# Editing a helical minibinder against ribonuclease 3

The target is ribonuclease 3 from Bacillota, an enzyme that cleaves double-stranded RNA. The site is a mostly helical surface that mixes nonpolar side chains with acidic ones. A 77-residue minibinder meets it with two helices.

Target sequence: MSEGRGLEKLKATLAAWQVPVEPALLEEAVTHSSYAYEHGTRSNERLEFLGDAVLELVISEKLFKDRAADPEGVLTRLRAALVCESTLAVWAGELALAEAVYLGRGEEAQGGRQRPALLADAVEALLGAVYLSGGLPAARALVERLAAPFWNGIEEIKTDCKTELQERLQQGGEVAIEYRVLTASGPDHARTFTVGLFVDGTERARGTGASKKEAEQEAACRLLQELGAG

Starting binder sequence: NEGEEEIEEILEEIQQASKQLEYALSFAKDDKKQGDYKEMREFVKAAIFLLRALVRSIKKLIKLIKKAAKEKKKKKH

Backbone model:
């Protein structure tokens, strides 16, 4: 009963957003593996696999077009922030996907409808289904609608790397953080700055940019990415 | 008329960002209850992005409201 109501709400949302999706593909996209196992049906896992690639492409395409002045390193960082599990789980909330997914009895009892990873996977699976139904234009429409709030804040992602790095490094105590200009090259009206980021006297990252500030932010972003992997 | 349409679009953007912010905070609260502080941090980061988007949209709305008020006052006199 709740599953039928949630799926109808999802269908209504997609229709209102003019996002085409074939009914059979939509049903597959909301079918968690636990349900598929119990009922001998196909799970959403293959659609998730496809949707992951589609999401990466659509976001990369938008960043490339809308951020023409930003270097590749900045684009890579912005994309990573947008296509992470937490972002996708938030999008699942807007789509009311928690009410639409089909879960097996055990998964349901364990609170699977509120699990960010499960919901994020369902968003990717939905994107796969939308792509198969209406091609890249349909997928782009869905992603751009969901990403609009994050897109309005995207400049702040770039600006925050230095602040975030300082907060992370100084959680363990006093740490000396220093940015040094290593080179300034190119013609006067198109200078490229290379900045080294030093932590307690040791160079940990480098960044480049059209200004010292941009190069410092890139260096900070690169070190943050390295630290987040650990 | 065009100004009114632009104001309506910004209000919808603000409502969408506010809705997504509520979900980000709800997930962060759930992560706190489960002791999942690493995941909680990621949702707080998402919330920060959404807050910044809200501030930007609200500033844009204020500008549009001031413009509309000027046009209405000018039209009366």
């Amino acid at each position: 009963m709740s599953e039928g109501r949630g799926l109808e709400k999802l269908k209504a949302t997609l229709a209102a957003w003019q996002v085409p999706v074939e009914p059979a593909l939509l049903e597959e996209a909301v079918t968690h593996s636990s349900y598929a196992y119990e009922h001998g049906t196909r799970s959403n896992e293959r659609l998730e696999f496809l949707g992951d690639a589609v999401l990466e492409l659509v976001i990369s395409e938008k960043l490339f077009k809308d951020r023409a002045a930003d270097p590749e390193g900045v684009l890579t960082r912005l994309r990573a922030a947008l296509v992470c599990e937490s972002t996708l789980a938030v999008w699942a909330g807007e789509l009311a996907l928690a009410e639409a997914v089909y879960l097996g009895r055990g998964e349901e009892a364990q609170g699977g409808r509120q699990r960010p990873a499960l919901l994020a996977d369902a968003v990717e699976a939905l994107l796969g289904a939308v792509y198969l139904s209406g091609g890249l234009p349909a997928a782009r429409a869905l992603v751009e609608r969901l990403a609009a709030p994050f897109w309005n804040g995207i400049e702040e992602i770039k600006t925050d790397c230095k602040t975030e790095l300082q907060e992370r490094l100084q959680q363990g105590g006093e740490v000396a953080i220093e940015y040094r200009v290593l080179t300034a090259s190119g013609p006067d009206h198109a200078r490229t700055f290379t900045v080294g980021l030093f932590v307690d006297g040791t160079e940990r990252a480098r960044g480049t940019g059209a200004s010292k500030k941009e190069a410092e932010q890139e260096a900070a972003c690169r070190l943050l990415q390295e630290l987040g992997a650990g | 008329n065009e100004g009114e349409e632009e104001i309506e679009e910004i209000l919808e953007e603000i409502q969408q960002a506010s809705k997504q912010l509520e979900y980000a905070l709800s997930f962060a609260k759930d992560d706190k209850k489960q002791g999942d502080y690493k995941e909680m941090r990621e949702f707080v980061k998402a919330a920060i992005f959404l807050l910044r988007a809200l501030v930007r949209s609200i500033k844009k709305l204020i500008k549009l409201i001031k413009k509309a008020a000027k046009e209405k006052k000018k039209k009366k006199h």

All structures and outcomes here, whether gains, losses or ties, are computational predictions, not measurements. Each variant is made from the incumbent, the best design so far, and compared with it. Edits are always to the binder.

## Contacts around Val90 and Pro116 of the target

The first variant carries F27T in helix 1, where the binder's Phe27 rests on Ala89, Pro116 and Leu119 of the target. The calculation disfavors it. Thr27 only grazes Pro116, and the binder's Tyr23 stops packing against the target's Glu94. Threonine is probably too small to cover this nonpolar patch.

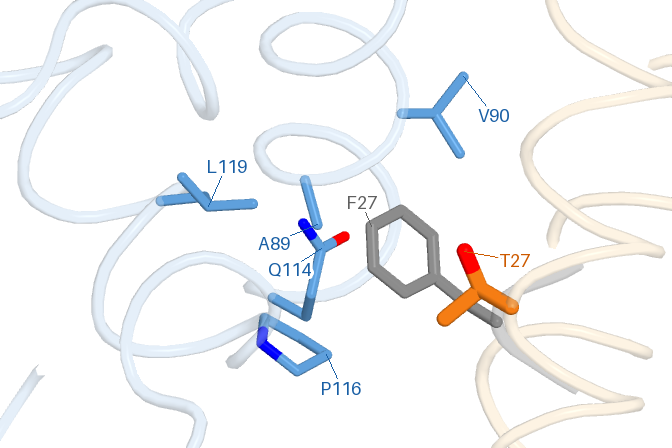
F27T is shown by the target's Ala89, Pro116 and Leu119, with the old side chain in gray, the new one in orange and target residues in blue. The close-ups each come from a single predicted structure, whose polar contacts are dashed; the description keeps to bonds found in a majority of the models.

Q20Y replaces a helix 1 glutamine that lies against the target's Val90 and Pro149 and hydrogen-bonds to Glu94 and the backbone of Leu146. This variant is strongly disfavored, and no reliable binding arrangement emerges. A bulky, rigid tyrosine probably cannot fit the same space while reproducing the amide's hydrogen bonds.

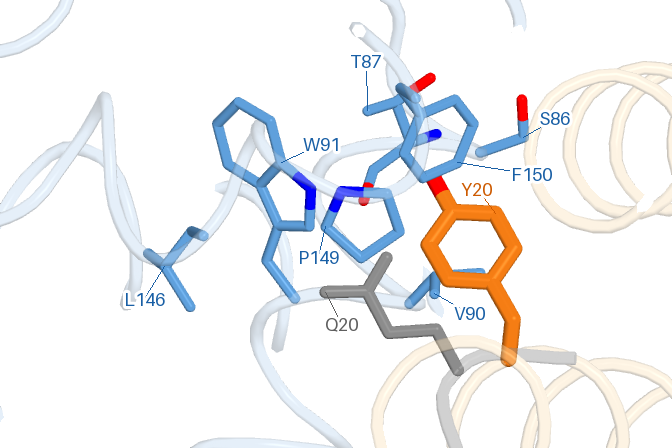
Q20Y is laid onto the earlier design's pose, near the target's Val90, Leu146 and Pro149.

E13L and F43I come together. Glu13 in helix 1 only brushes the target's Asn152, while Phe43 in helix 2 covers Ser86, Ala89, Val90 and Pro116. The calculation goes heavily against the pair and cannot place the binder with confidence. Losing the broad aromatic contact is a plausible cause, but the effects of the two edits cannot be separated.

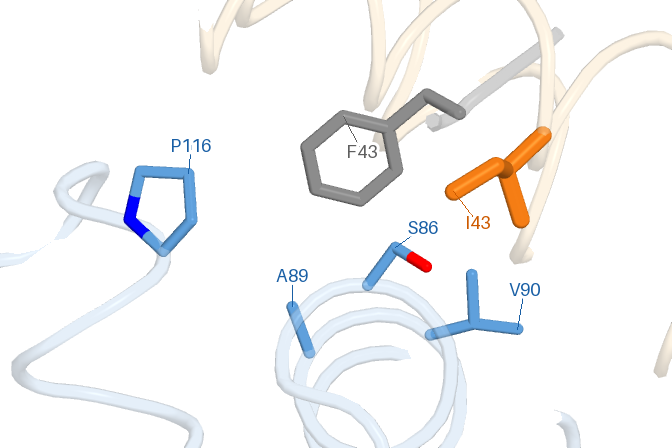
F43I is laid onto the earlier design's pose, beside the target's Ser86, Ala89, Val90 and Pro116.

## Polar positions on the two binder helices

K45H changes a helix 2 lysine that has no persistent contact with the target. The variant is disfavored. His45 makes no lasting contact either, although the salt bridge from the binder's Arg52 to the target's Asp160 disappears. Less positive charge near an acidic surface might matter, but the contacts at position 45 do not explain the result.

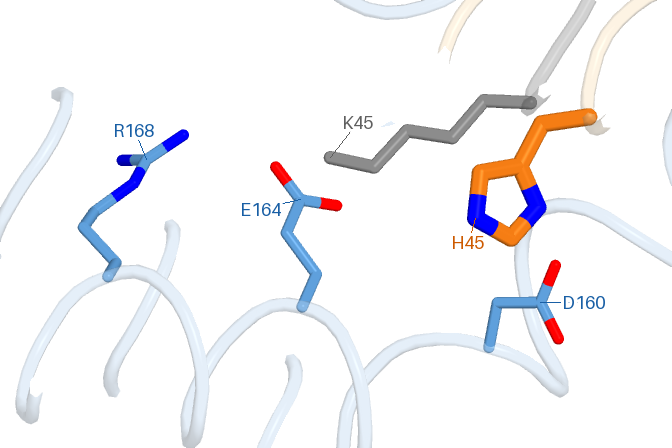
K45H is shown with the target's Asp160, Glu164 and Arg168.

The next variant combines Q16N and K19E in helix 1. Gln16 packs against the target's Glu94 and Pro149 and hydrogen-bonds to Glu94 and the Arg145 backbone, while Lys19 also leans on Glu94. The calculation disfavors the combination, and its placement on the target is uncertain. Asparagine may be too short for those hydrogen bonds, and Glu19 may repel Glu94. Either or both could be responsible.

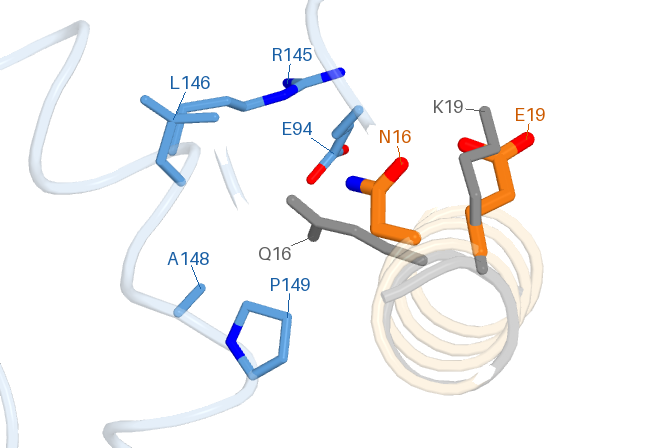
Q16N and K19E are shown near the target's Glu94, Arg145 and Pro149.

R52N alters the helix 2 arginine that packs on the target's Glu156 and forms a salt bridge with Asp160. The calculation is essentially indifferent, so the starting design remains the incumbent. Asn52 still touches Glu156 but gives up the bridge. That ion pair therefore seems to contribute little, and its loss is unlikely to account for the K45H result.

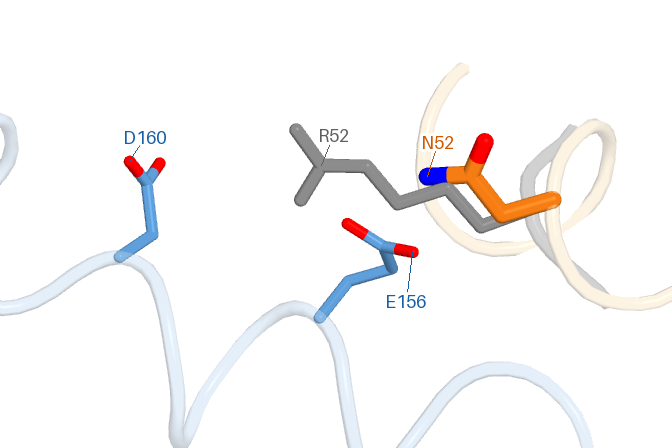
R52N is shown beside the target's Glu156 and Asp160.

E42S shortens a helix 2 glutamate that has only a glancing contact with the target's Ser86. This variant is favored and becomes the incumbent. Ser42 touches Ser86 just as lightly, so the contacts offer no explanation. Removing a negative charge that faces an acidic target is one possible benefit.

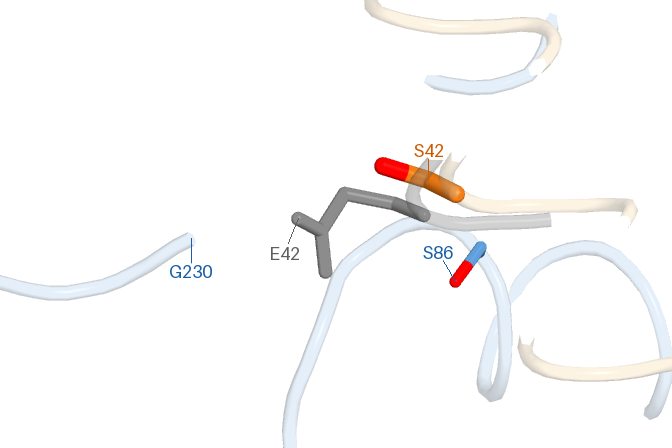
E42S is shown with the target's Ser86 and Gly230.

E39H acts on a helix 2 glutamate that sits close to the like charge of the target's Glu85. The result is about level with the incumbent, and the edit is not kept. His39 hydrogen-bonds to Glu85 and packs on Pro116. The pairing looks more comfortable, but contacts here may be too peripheral to matter much.

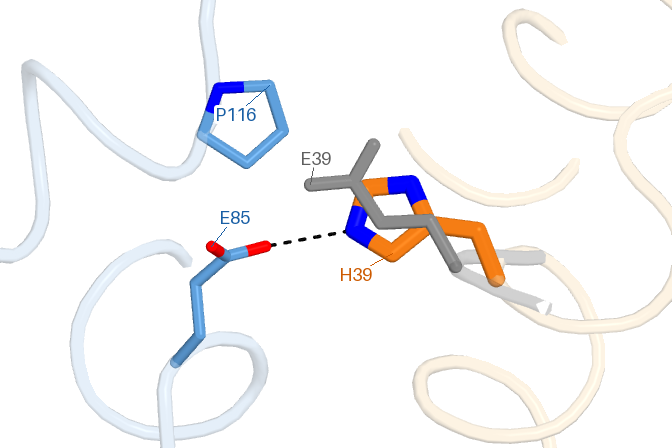
E39H is shown next to the target's Glu85 and Pro116.

E13M, made alone, changes the helix 1 glutamate that skims the target's Asn152. It is disfavored by a wide margin, with no dependable pose. So light a contact does not explain so large an effect, though methionine may lack a polar character needed here. The result also cautions against blaming F43I for the outcome of its pairing with E13L.

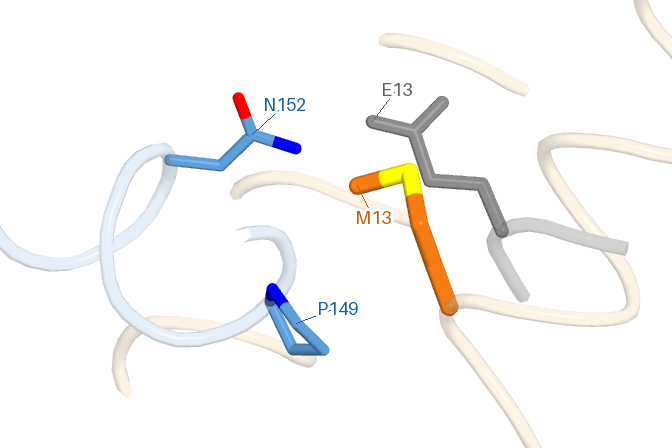
E13M is laid onto the earlier design's pose, near the target's Pro149 and Asn152.

## Large side chains along the binding face

F27M returns to the helix 1 ring that covers the target's Ala89, Pro116 and Leu119. The calculation disfavors the variant. Met27 makes only faint contact with Gln114, Pro116 and Leu119, although the binder's Ala53 gains packing on the target's Pro149. Together with F27T, this suggests that the patch needs a broad ring, which even a long nonpolar chain does not replace.

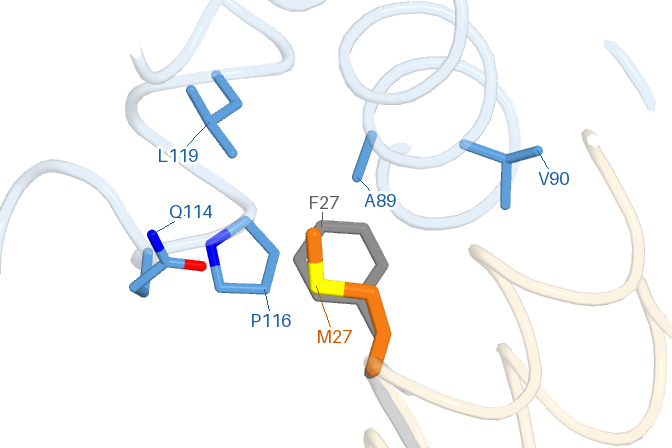
F27M is shown among the target's Ala89, Gln114, Pro116 and Leu119.

Y23E replaces a helix 1 tyrosine that lies over the target's Gly93 and hydrogen-bonds to its backbone. The variant is heavily disfavored and finds no convincing position on the target. Glycine leaves a flat spot that a ring can cover. Glutamate probably loses that fit while bringing a negative charge close to the target's Glu94.

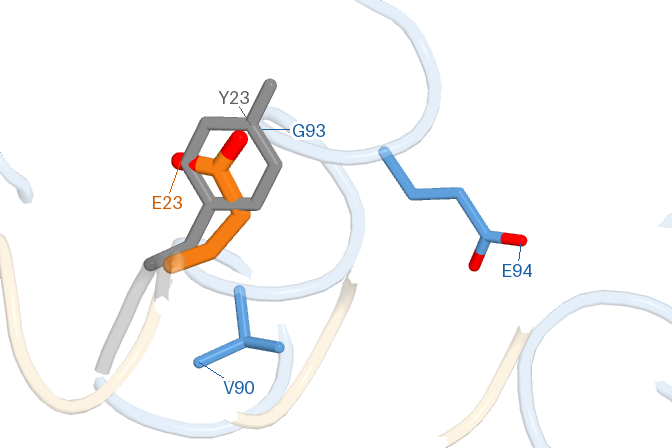
Y23E is shown by the target's Val90, Gly93 and Glu94.

F49I changes a helix 2 phenylalanine that, in the incumbent, contacts the target's Ala81, Phe150, Ile154 and Ile157. The calculation favors it, and it joins E42S in the new incumbent. Ile49 packs on Phe150, Gly153 and Ile154. Its compact, branched shape may let the helix settle more snugly over Gly153.

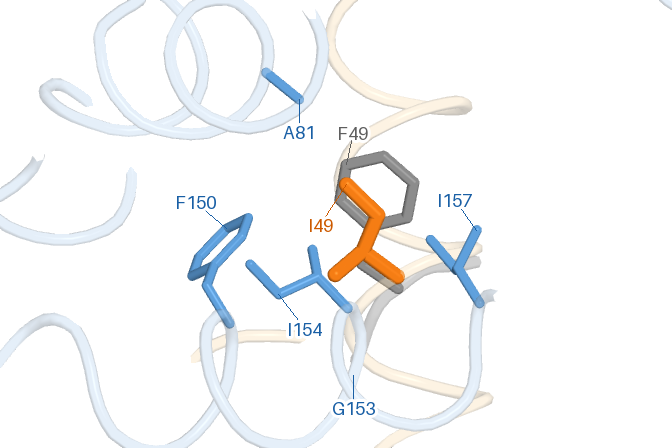
F49I is shown with the target's Ala81, Phe150, Gly153, Ile154 and Ile157.

L50W enlarges the neighboring helix 2 leucine, which sits against the target's Pro149 and Phe150. This variant is strongly disfavored, and the modelled complex becomes unreliable. Leucine probably fills the available space already, so the much larger indole would push the two proteins apart.

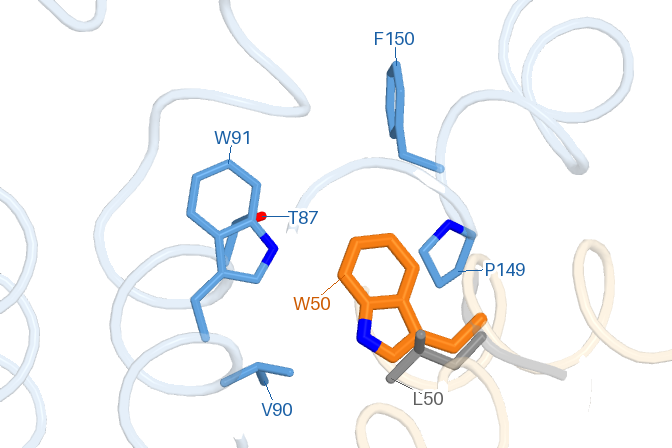
L50W is shown near the target's Val90, Trp91, Pro149 and Phe150.

## The target's Pro149 to Asp160 stretch and its flanks

I48K and R52A are made together in helix 2. Ile48 has no regular target contact, and Arg52 at this stage packs on the target's Ile157. The pair is favored, and both edits pass into the incumbent. Lys48 packs against the target's Glu156 and forms a salt bridge with it, while Ala52 and Ile49 also touch Glu156. The binder's Lys19 picks up contact with the target's Glu94, whereas Gln20 loses the target's Phe150 and Ile49 loses Ile154. Moving the positive charge may suit Glu156, but neither edit can be credited alone.

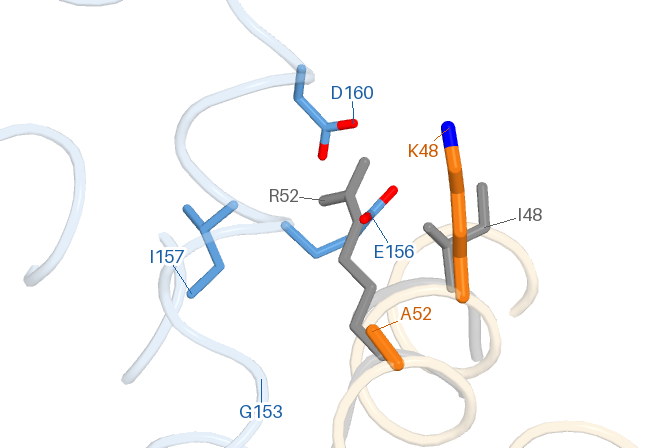
I48K and R52A are shown beside the target's Gly153, Glu156, Ile157 and Asp160.

E13K and I49K place a lysine in each helix. Glu13 now hydrogen-bonds to the target's Asn152, and Ile49 packs on Phe150, Gly153, Glu156 and Ile157. The calculation strongly disfavors this variant and gives no trustworthy pose. Burying a charge against Phe150 and Ile157 is likely to be costly, but position 13 has already proved sensitive, so the cause is unresolved.

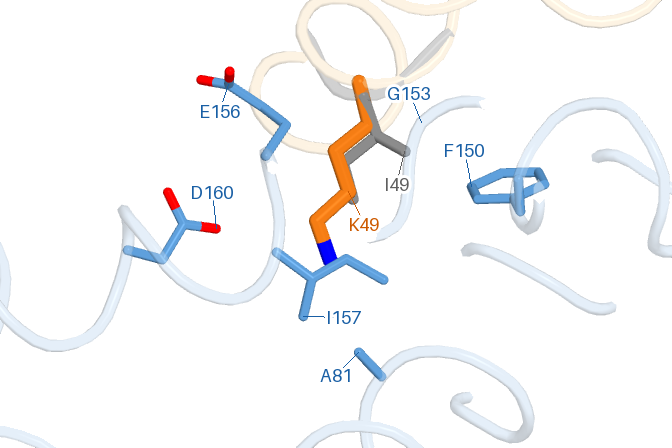
I49K is laid onto the earlier design's pose, near the target's Phe150, Gly153, Glu156 and Ile157.

I49L exchanges that same isoleucine, set against the target's Phe150, Gly153, Glu156 and Ile157, for its isomer. The variant is disfavored. Leu49 keeps the other contacts but misses Gly153, and the binder's Glu13 loses its hydrogen bond to the target's Asn152. Neither leucine nor phenylalanine packs on Gly153, which suggests that branching close to the backbone gives isoleucine its fit.

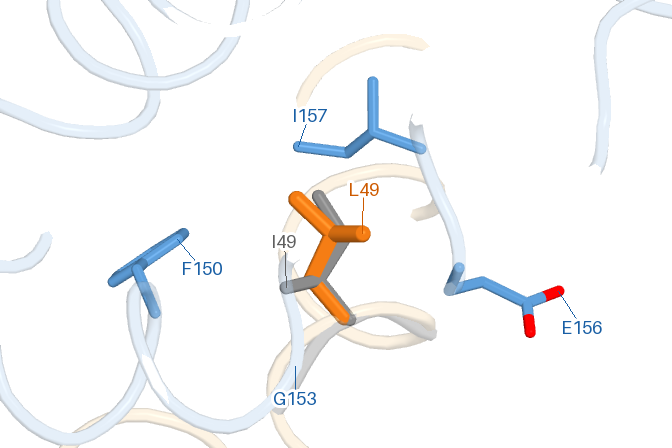
I49L is shown with the target's Phe150, Gly153, Glu156 and Ile157.

Q16L is paired with E39I. Gln16 hydrogen-bonds to the target's Glu94 and Arg145 backbone and packs on Pro149, while Glu39 touches Pro116 and lies near Glu85. The combination is disfavored by a large margin, leaving the binder without a well-defined placement. Leucine cannot make the glutamine's hydrogen bonds, which is a plausible cause, although E39I may contribute too.

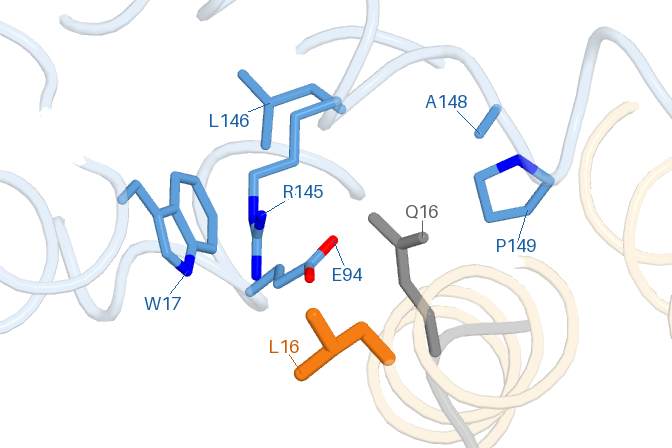
Q16L is laid onto the earlier design's pose, near the target's Glu94, Arg145 and Pro149.

A53V enlarges a helix 2 alanine that rests on the target's Asn152. The calculation neither favors nor disfavors it appreciably, and the incumbent stays. Val53 still packs on Asn152. The binder's Arg56 gains a salt bridge to the target's Glu156, while Lys48 loses its bridge and packing there, and Glu13 loses its hydrogen bond to Asn152. These shifts may roughly offset each other.

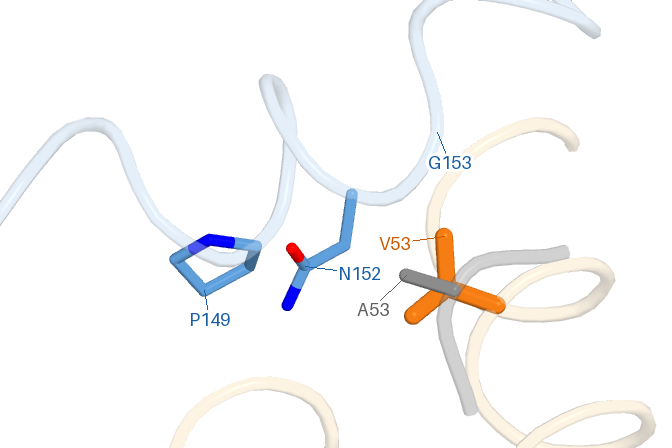
A53V is shown by the target's Pro149, Asn152 and Gly153.

## The assembled interface

The best design carries E42S, I48K, F49I and R52A, all in helix 2. The calculation strongly favors it over the starting design and predicts its interface with confidence.

Final binder sequence: NEGEEEIEEILEEIQQASKQLEYALSFAKDDKKQGDYKEMRSFVKAAKILLAALVRSIKKLIKLIKKAAKEKKKKKH

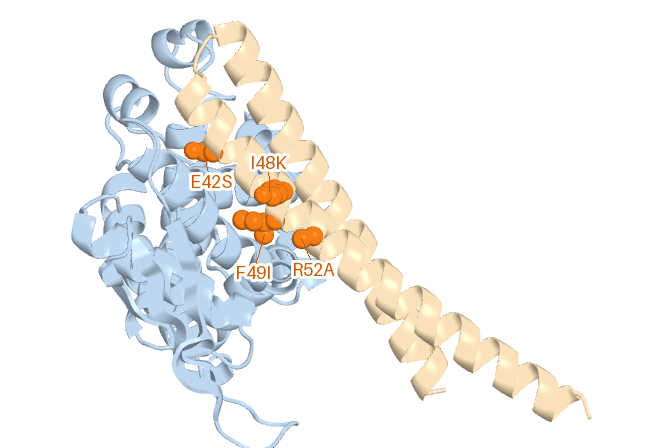
The whole final complex is shown with the target in pale blue, the binder in pale orange and the side chains that differ from the start as orange spheres.

The predictions favor a binder whose helix 1 combines polar anchors with aromatic cover. Gln20 and Gln16 pack on the target's Pro149 and hydrogen-bond to Glu94 and nearby backbone, though Gln16 is only tested alongside other edits. Tyr23 suits the flat spot at the target's Gly93, and Phe27 suits the patch formed by Ala89, Pro116 and Leu119. Glu13 is best retained, although its contact with the target's Asn152 does not fully explain why.

On helix 2, the predictions favor closely fitted nonpolar side chains: isoleucine at 49 over the target's Phe150 and Gly153, and leucine at 50 against Pro149 and Phe150. Phe43 covers the target's Ala89 and Val90, but its importance is not isolated. Around this core, the calculation prefers serine to glutamate at 42, keeps lysine at 45, and favors Lys48 with Ala52 as a pair beside the target's Glu156. Binder positions 39 and 53 tolerate histidine and valine, respectively.

The predictions argue against large rings at binder positions 20 and 50, losing the rings at 23 and 27, and placing acidic side chains near the target's Glu94. An added hydrogen bond or salt bridge at the rim does not by itself promise stronger predicted binding.